# Fitting a minibinder to ferredoxin-NADP reductase

The target is a bacterial ferredoxin-NADP reductase: MAHAATRTFEVPVNIYRPASPFRGKALQNINLTPDDPDNDVRHVVLDLSGGDLRYFEGQSIGIVPPGTDAQGKPHKLRLYSIASSRIGDNKDGKTVSLCVKRVVYKHPETGEIVRGVASNFICDLAPGDDVSITGPTGKTFLLPEDPSTNLVLIATGTGIAPFRAFLRRIYDEMDTPWQGKVWLFFGMQNSNSYLYQDELAGYTAKGDFEIVEAISREQKNAQGGRMYVQHRIAEHAAALWELISGGNTYTYICGLKGMEDGIDDAFTAAAAAKDTVWKDYRYNLKQSGFWHVETY

The starting binder has 88 residues: MSFKNSFELYKYLLFLAQEMDMSKDELIKFLKRQLKKDNGKNKEFIESILKALESDDDGNNTTFKFVVDDQPFKLTTTEIVDLISKYN

Here is the predicted structure of the unmutated complex.
């Protein structure tokens, strides 16, 4: 198995630490799911002007909510995958964007609606509000440098964030257009929560880019159950195996923790058809730098 | 009141750790209260997580199997503890 190329640049990390965060400001807060009564997902643009925070696509930043917890302690940072390319949505190198789902939970004993601290702080931001920012973090979940590289991107929900950043970098910002195949498998609950749909569709005209959707509450798998991303992977398993086993393909997985098992099951069958034990092959892909997972 | 099943308890535990900024000590207290209210339904799950949170016994790693929308998936004690401790 070939080894992934060594990066030629130093990855920025921990430019701002939790003890001394950067004091940014919110610029925009866009409701990405205005027609979904069950989900509230925001695209938030944060101003980095006046500081030294820089980042690459695939990294995360920490957000420190204001105030204290019930014990009087300052809130801990929460990491969010960056949803913008390194020059930001405004293309001035002065912003970072996040894709954040508002988390609320019905208290199991009282029935009260309990609001998640960090997600509700971020989703409530108005232009001009102060935001404490740390990081960036992450050294491995990054784009390769060679534009001939193939990319397999597997996302659920807000796990699309790093892949939006990748796509903006490779199709809007690089001097050499991306030449490799890019194959996005994107799972979501319903069409009203299809994050960045028009932007993502626009990239299909810019390169060898394909989107395969799994809309669990609107589409059925071959067994009549809900269509999850692993079922779409199973439908394409032979072609995905040929792409991944060809020696110049990076695979990235981002989203809910439970998605990994189904992906492994789909590839286990495909690899077995080629006399290959998927668990061993995946381990070698990971050790060689071709397999990257960020699930939460 | 107790949780319907261990998957629902797992989801709420993640919410407390990741979204409500609960400390390790607060999560232990929460799980101990849930153990008292539980009628044995989630006992193994709760006890496994408590043991991992209260001690350095990293060799005690139970695999929990869930079925959600007819899809099986697994989580180990170590994976759950890592998720609830990820942003310390």
């Amino acid at each position: 198995m070939a080894h992934a190329a060594t990066r030629t640049f130093e990855v920025p990390v921990n430019i701002y630490r939790p003890a001394s965060p950067f004091r940014g400001k919110a610029l925009q807060n866009i409701n990405l799911t205005p027609d979904d009564p069950d989900n509230d997902v925001r695209h938030v643009v944060l101003d980095l002007s006046g500081g030294d925070l820089r980042y690459f696509e695939g990294q995360s930043i920490g957000i420190v909510p204001p105030g204290t917890d019930a014990q009087g302690k300052p809130h801990k940072l929460r990491l969010y995958s960056i949803a913008s390319s390194r020059i930001g949505d405004n293309k001035d190198g002065k912003t970072v964007s996040l894709c954040v789902k508002r988390v609320v939970y019905k208290h199991p004993e009282t029935g009260e609606i309990v609001r998640g601290v960090a997600s509700n702080f971020i989703c409530d931001l108005a232009p001009g509000d102060d935001v404490s920012i740390t990081g960036p973090t992450g050294k491995t979940f990054l784009l390769p440098e060679d534009p001939s590289t193939n990319l397999v991107l597997i996302a659920t929900g807000t796990g699309i964030a790093p892949f939006r950043a990748f796509l903006r970098r490779i199709y809007d910002e690089m001097d050499t257009p991306w030449q490799g195949k890019v194959w996005l498998f994107f799972g979501m609950q319903n069409s009203n929560s299809y994050l960045y749909q028009d932007e993502l569709a626009g990239y299909t005209a810019k390169g060898d880019f394909e989107i395969v959707e799994a809309i669990s509450r609107e589409q059925k798998n071959a067994q009549g159950g809900r269509m999850y991303v692993q079922h779409r992977i199973a439908e394409h398993a032979a072609a995905l195996w040929e792409l991944i086993s060809g020696g110049n393909t990076y695979t990235y997985i981002c989203g809910l923790k439970g998605m990994e098992d189904g992906i492994d099951d789909a590839f286990t069958a495909a690899a077995a058809a080629k006399d290959t034990v998927w668990k061993d092959y995946r381990y070698n892909l990971k050790q060689s730098g071709f397999w990257h997972v960020e699930t939460y | 009141m107790s949780f319907k099943n261990s998957f629902e308890l797992y989801k709420y535990l993640l919410f407390l750790a990741q979204e409500m900024d609960m400390s390790k000590d607060e999560l232990i207290k929460f799980l101990k209260r849930q153990l008292k209210k539980d009628n044995g339904k989630n006992k193994e799950f709760i006890e496994s997580i408590l043991k991992a949170l209260e001690s350095d016994d990293d060799g005690n790693n139970t695999t929990f199997k869930f079925v959600v929308d007819d899809q099986p998936f697994k989580l180990t004690t170590t994976e759950i503890v890592d998720l609830i401790s990820k942003y310390n």

The site has several parts. The binder's first helix lies along target residues Val103 to Ser119, beside a basic stretch containing the target's Lys76 and Arg78. A binder loop and the second strand pass the target's Arg226, Tyr228 and Gly258, while the fourth helix meets target Lys257.

All structures and binding outcomes here are computed, not measured. Each mutant is made from the running best, initially the starting binder, and compared with it.

## The first helix and the second strand

The first mutant combines Ala17Tyr with Leu75Asp, and its predicted binding is much weaker. Binder Ala17, in the first helix, has no steady target contact, while Leu75, in the second strand, rests against target Lys257. Aspartate might seem a good partner for lysine, but leucine may better suit the lysine's hydrocarbon stem. The mutant cannot be placed reliably, so this remains a guess.

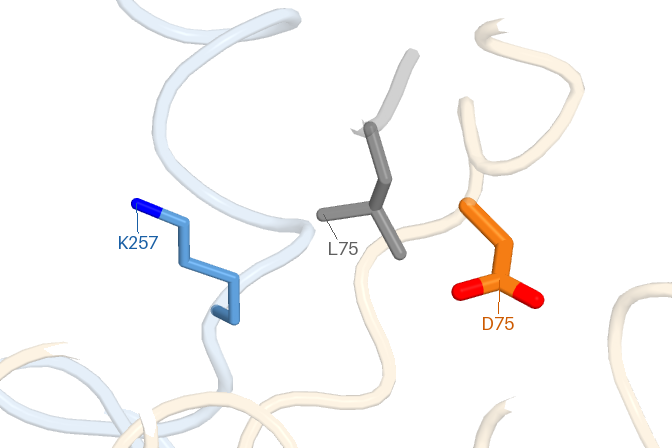
Leu75Asp is overlaid on the earlier pose beside target Lys257, with the old side chain gray, the new one orange and the target blue. The close-ups each come from a single predicted structure, whose polar contacts are dashed; the description keeps to bonds found in a majority of the models.

Gln18Glu with Tyr87Phe also weakens predicted binding sharply. Binder Gln18 hydrogen-bonds through its backbone to target Arg78, and Tyr87, in the binder's tail, grazes target residues Lys76 to Leu79. One substitution adds a charge and the other removes a hydroxyl. No dependable bound structure emerges, and the old contacts do not explain so large a loss.

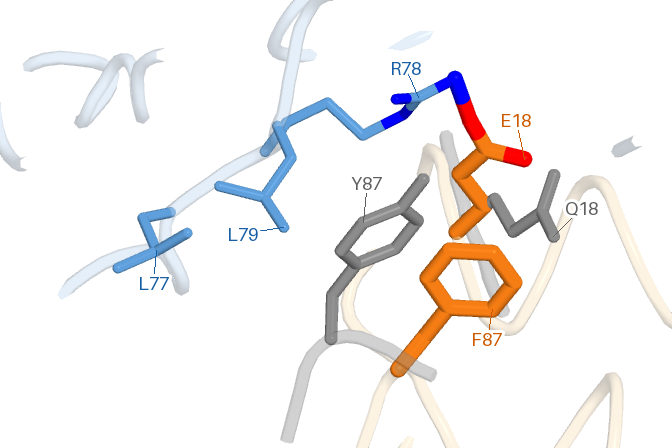
Tyr87Phe and Gln18Glu are shown with target Leu77, Arg78 and Leu79.

With Gln71His and Phe73Asp, both in the second strand, predicted binding is far weaker. Binder Gln71 lies against target Tyr228 and hydrogen-bonds to target His231, while binder Phe73 covers target Gly258. The new contacts are uncertain, but glycine leaves backbone exposed for a flat ring to cover, a job that a small, charged aspartate probably does poorly.

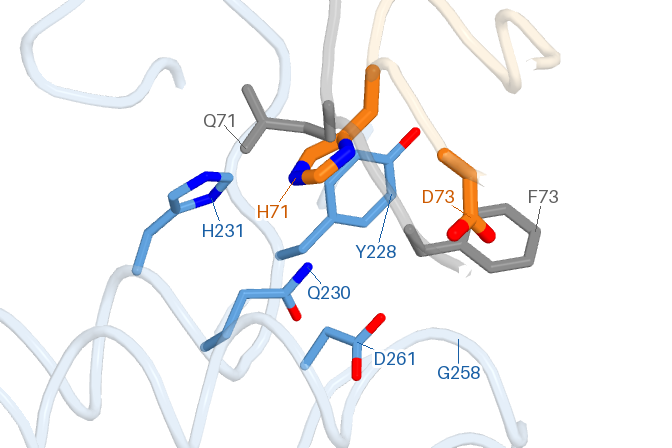
Gln71His and Phe73Asp appear with target Tyr228, Gln230, His231, Gly258 and Asp261.

Pairing Phe15Trp with Tyr87His gives much weaker predicted binding. Binder Phe15 sits in a largely nonpolar patch formed by target Val103, Tyr105, Val114 and Gly116. Tryptophan may be too bulky there, although the mutant has no trustworthy placement, and the change to the binder's lightly touching Tyr87 could also be responsible.

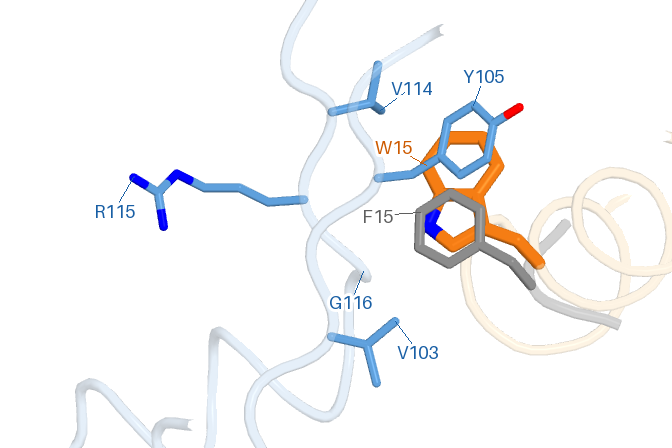
Phe15Trp is shown among target Val103, Tyr105, Val114, Arg115 and Gly116.

Ala17Gln and Leu75Tyr together make predicted binding weaker. The binder's new Gln17 gains a backbone hydrogen bond to target Arg78, and its Tyr75 still leans on target Lys257. Despite gains elsewhere too, binder Asp69 and Gln71 lose their hydrogen bonds to target Tyr228 and His231, respectively. The larger ring may nudge the strand out of position.

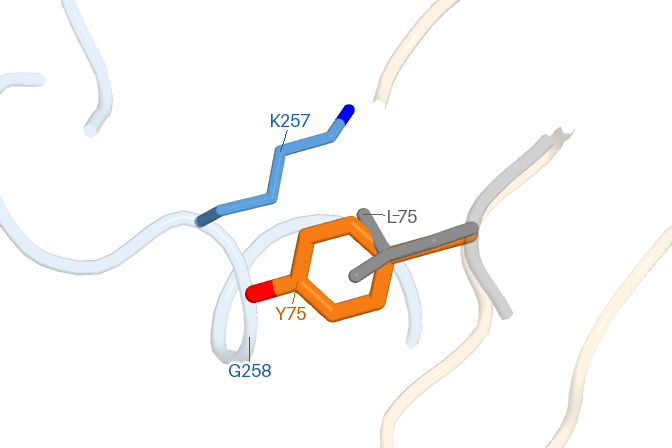
Leu75Tyr appears beside target Lys257 and Gly258.

## Polar contacts and the aromatic patch

For Asp69Gln with Asn88Asp, predicted binding is far weaker. Binder Asp69, in the loop before the second strand, forms a salt bridge with target Arg226 and a hydrogen bond with target Tyr228. The binder's terminal Asn88 hydrogen-bonds to target Lys76. Neutral glutamine cannot keep the salt bridge, a plausible cause, but the mutant's placement is unclear and the two effects cannot be separated.

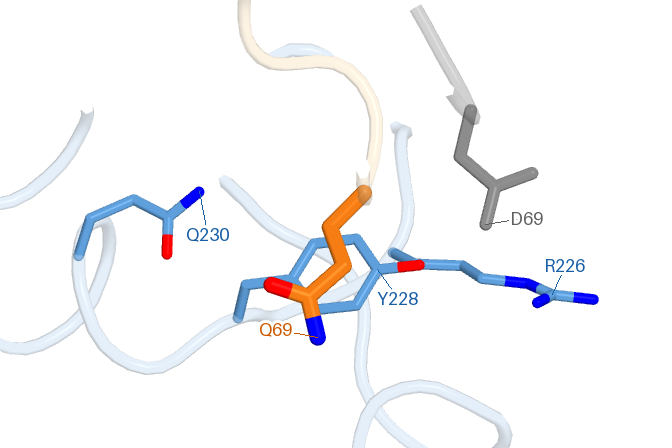
Asp69Gln is overlaid on the earlier pose with target Arg226, Tyr228 and Gln230.

The mutant carrying Tyr12His and Phe15Gln is predicted to bind much more weakly. Binder Tyr12 normally rests on target Tyr105 and Pro108, about one helical turn from binder Phe15. No reliable complex is found, but making both aromatic side chains smaller and more polar probably leaves the target's nonpolar patch poorly covered.

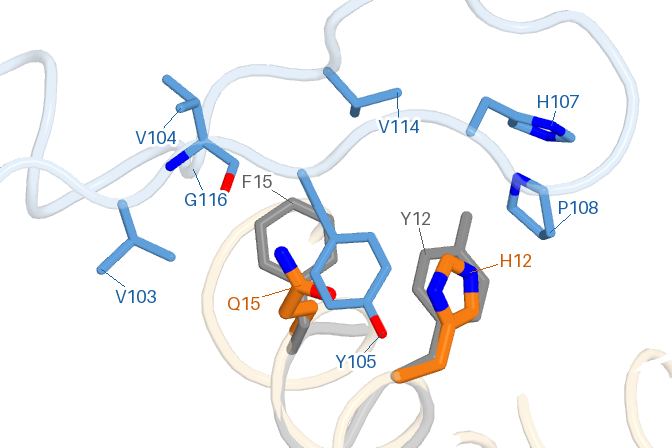
Phe15Gln and Tyr12His are overlaid on the earlier pose with target residues including Val103, Tyr105, Pro108 and Val114.

Gln18Tyr plus Glu26Leu brings a steep fall in predicted binding. Binder Glu26, in the second helix, only brushes the target's Gln71, and a tyrosine at binder position 18 could in principle keep the backbone bond to target Arg78. With the mutant's position unresolved, these contacts offer no clear explanation.

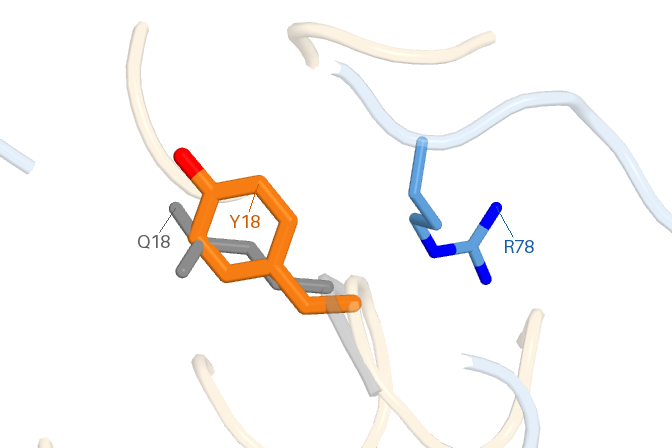
Gln18Tyr is shown with target Arg78.

Met1Leu with Glu19Thr leaves predicted binding much weaker. Binder Met1 merely skims target Pro108 and Glu109. Binder Glu19 does more: it lies against target Val103, pairs backbone to backbone with target Val117 and hydrogen-bonds to target Ser119. Short, branched threonine may lack the reach or strain the helix, though there is no firm structure to check.

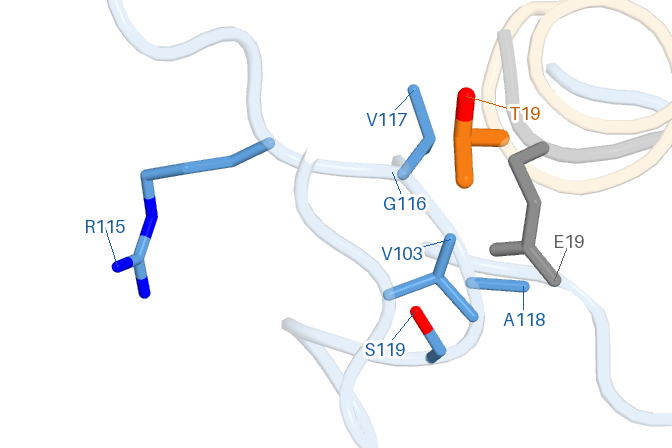
Glu19Thr is overlaid on the earlier pose with target Val103 and Arg115 through Ser119.

## The rim of the interface

With Ala17Gly and Pro72Ser, predicted binding is stronger, and this mutant becomes the running best. Neither original residue contacts the target steadily. Binder Gly17 does not either, and Ser72 just grazes target Asp261. Elsewhere, binder Asp21 is no longer close to the like charge of the target's Asp69, though hydrogen bonds to target Lys76 and His231 disappear. Reduced repulsion may help, as may freeing a strand of proline, which lacks a backbone NH, but neither substitution can take the credit alone.

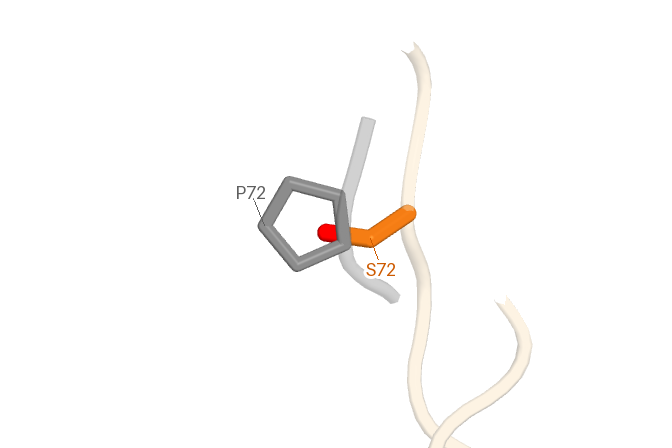
Pro72Ser is shown with no target residue near enough to draw.

Asp58Glu leaves predicted binding essentially unchanged and is not kept. This binder loop position has no steady target contact with either acid, so a neutral result makes sense. Binder Tyr12 gains a hydrogen bond to target His107, while binder Met1 slips off target Pro108.

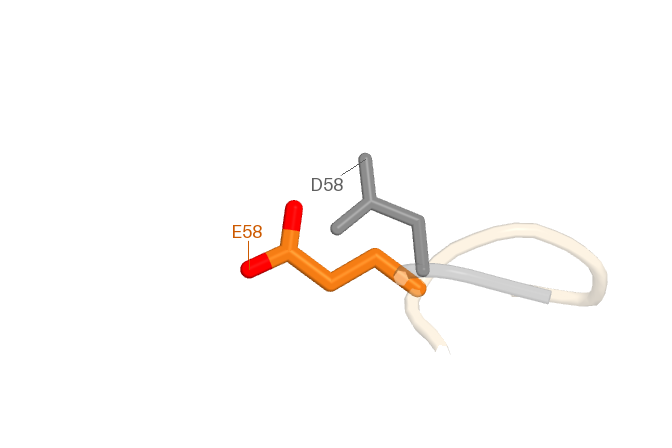
Asp58Glu appears without any target residue in drawing range.

Combining Glu8Met with Tyr87Leu makes predicted binding far weaker. In the running best, binder Glu8 makes a backbone hydrogen bond to target Tyr105, and binder Tyr87 nestles against target Arg78 and Leu79. Their replacements only brush target Tyr105 and Lys76, respectively. Binder Glu19 and Glu79 also lose salt bridges, although binder Asp21 gains one. Losing the tyrosine ring may loosen the tail and shift the wider interface.

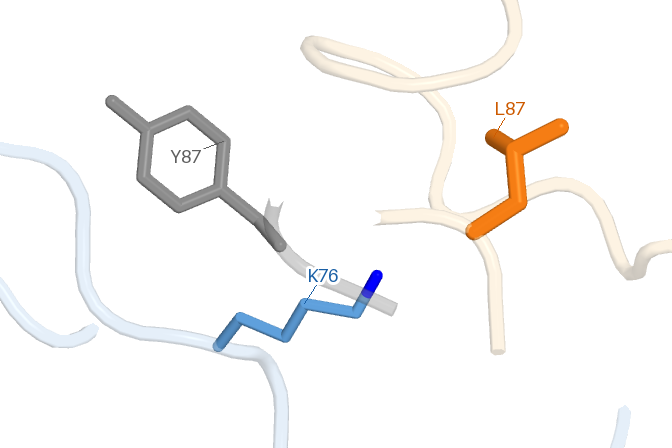
Tyr87Leu is shown with target Lys76, with the old binder overlaid on the new pose.

## The binder's loops

Met20Gln alone strengthens predicted binding and joins the running best. Just past the first helix, binder Met20 lies against target Val114 and Val117. Glutamine trades that packing for a hydrogen bond to the backbone of target Arg115. An amide of similar length seems to suit this spot because it satisfies a polar backbone group among the nonpolar side chains.

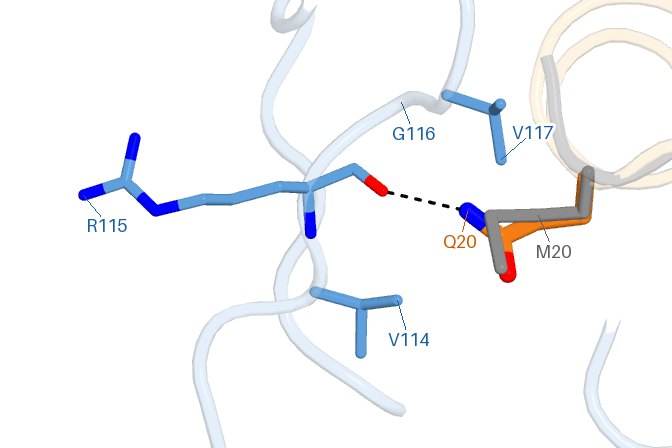
Met20Gln appears beside target Val114, Arg115, Gly116 and Val117.

Phe3Arg gives weaker predicted binding. Binder Phe3 rests against target Pro108, whereas arginine finds no steady partner, and binder Met1 also loses its hold on target Pro108 and Glu109. Aromatic rings stack well on proline, so the phenylalanine probably helps secure the binder's N-terminus.

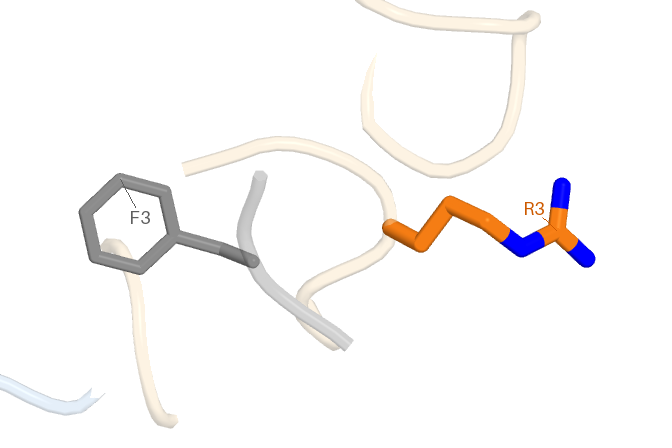
Phe3Arg is shown with the old binder overlaid on the new pose and no target residue near enough to draw.

Ser2Lys with Asp70Glu yields stronger predicted binding, and both are kept. Binder Ser2 has no steady contact, while Lys2 lightly touches the oppositely charged target Glu109. Binder Glu70 preserves the aspartate's hydrogen bond to the backbone of target Arg226. In the binder's tail, Tyr87 gains a hydrogen bond to the backbone of target Leu79 as Lys86 loses one to that of target Thr295. Charge attraction or extra reach could contribute, but the contacts do not settle it.

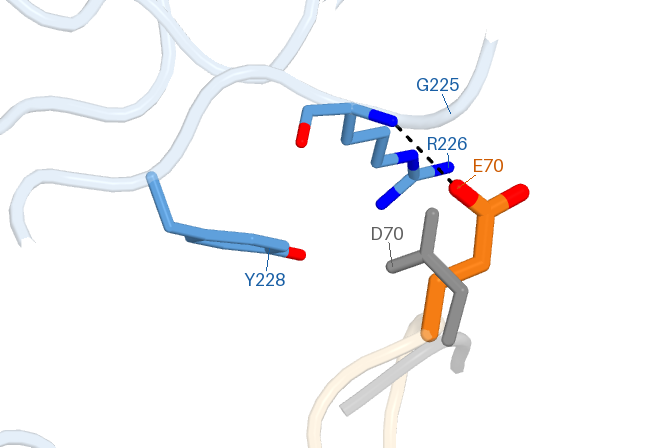
Asp70Glu appears with target Gly225, Arg226 and Tyr228.

## What this target wants

The best design carries Ser2Lys, Ala17Gly, Met20Gln, Asp70Glu and Pro72Ser. Its predicted binding is far stronger than the starting binder's, and its interface is modelled with confidence.

Its sequence is: MKFKNSFELYKYLLFLGQEQDMSKDELIKFLKRQLKKDNGKNKEFIESILKALESDDDGNNTTFKFVVDEQSFKLTTTEIVDLISKYN

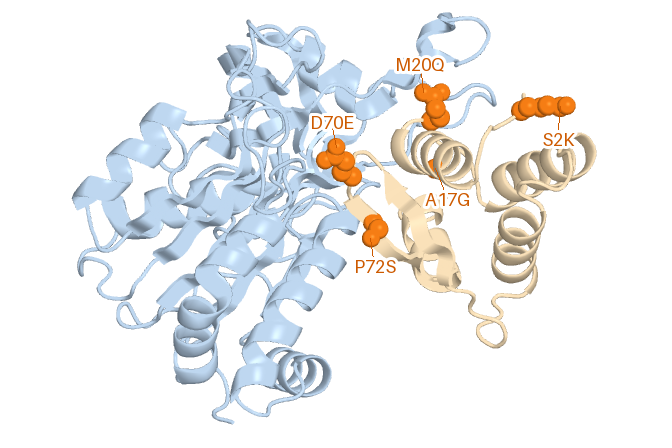
The final complex shows the target in pale blue and the binder in pale orange, with side chains that differ from the start as orange spheres.

The predictions favor a binder with aromatic Tyr12 and Phe15 over the patch around target Tyr105, Glu19 reaching target Ser119, and an amide at position 20 for the backbone of target Arg115. Across the site, they favor an acid at binder position 69 facing target Arg217 and Arg226, followed by a strand bearing polar Gln71 and nonpolar Phe73 and Leu75. Binder Glu79 and Leu83, never varied, supply charge and packing at target Lys257. Phenylalanine is preferred to arginine at binder position 3, and every mutant replacing binder Gln18 or Tyr87 fares poorly.

The predictions argue against resizing binder Phe15, neutralizing its Asp69 or putting acids at its positions 73 and 75. They favor glycine at 17 together with serine at 72, and lysine at 2 together with glutamate at 70. Because most substitutions come in pairs, the preferences at binder positions 3 and 20 have the most direct support.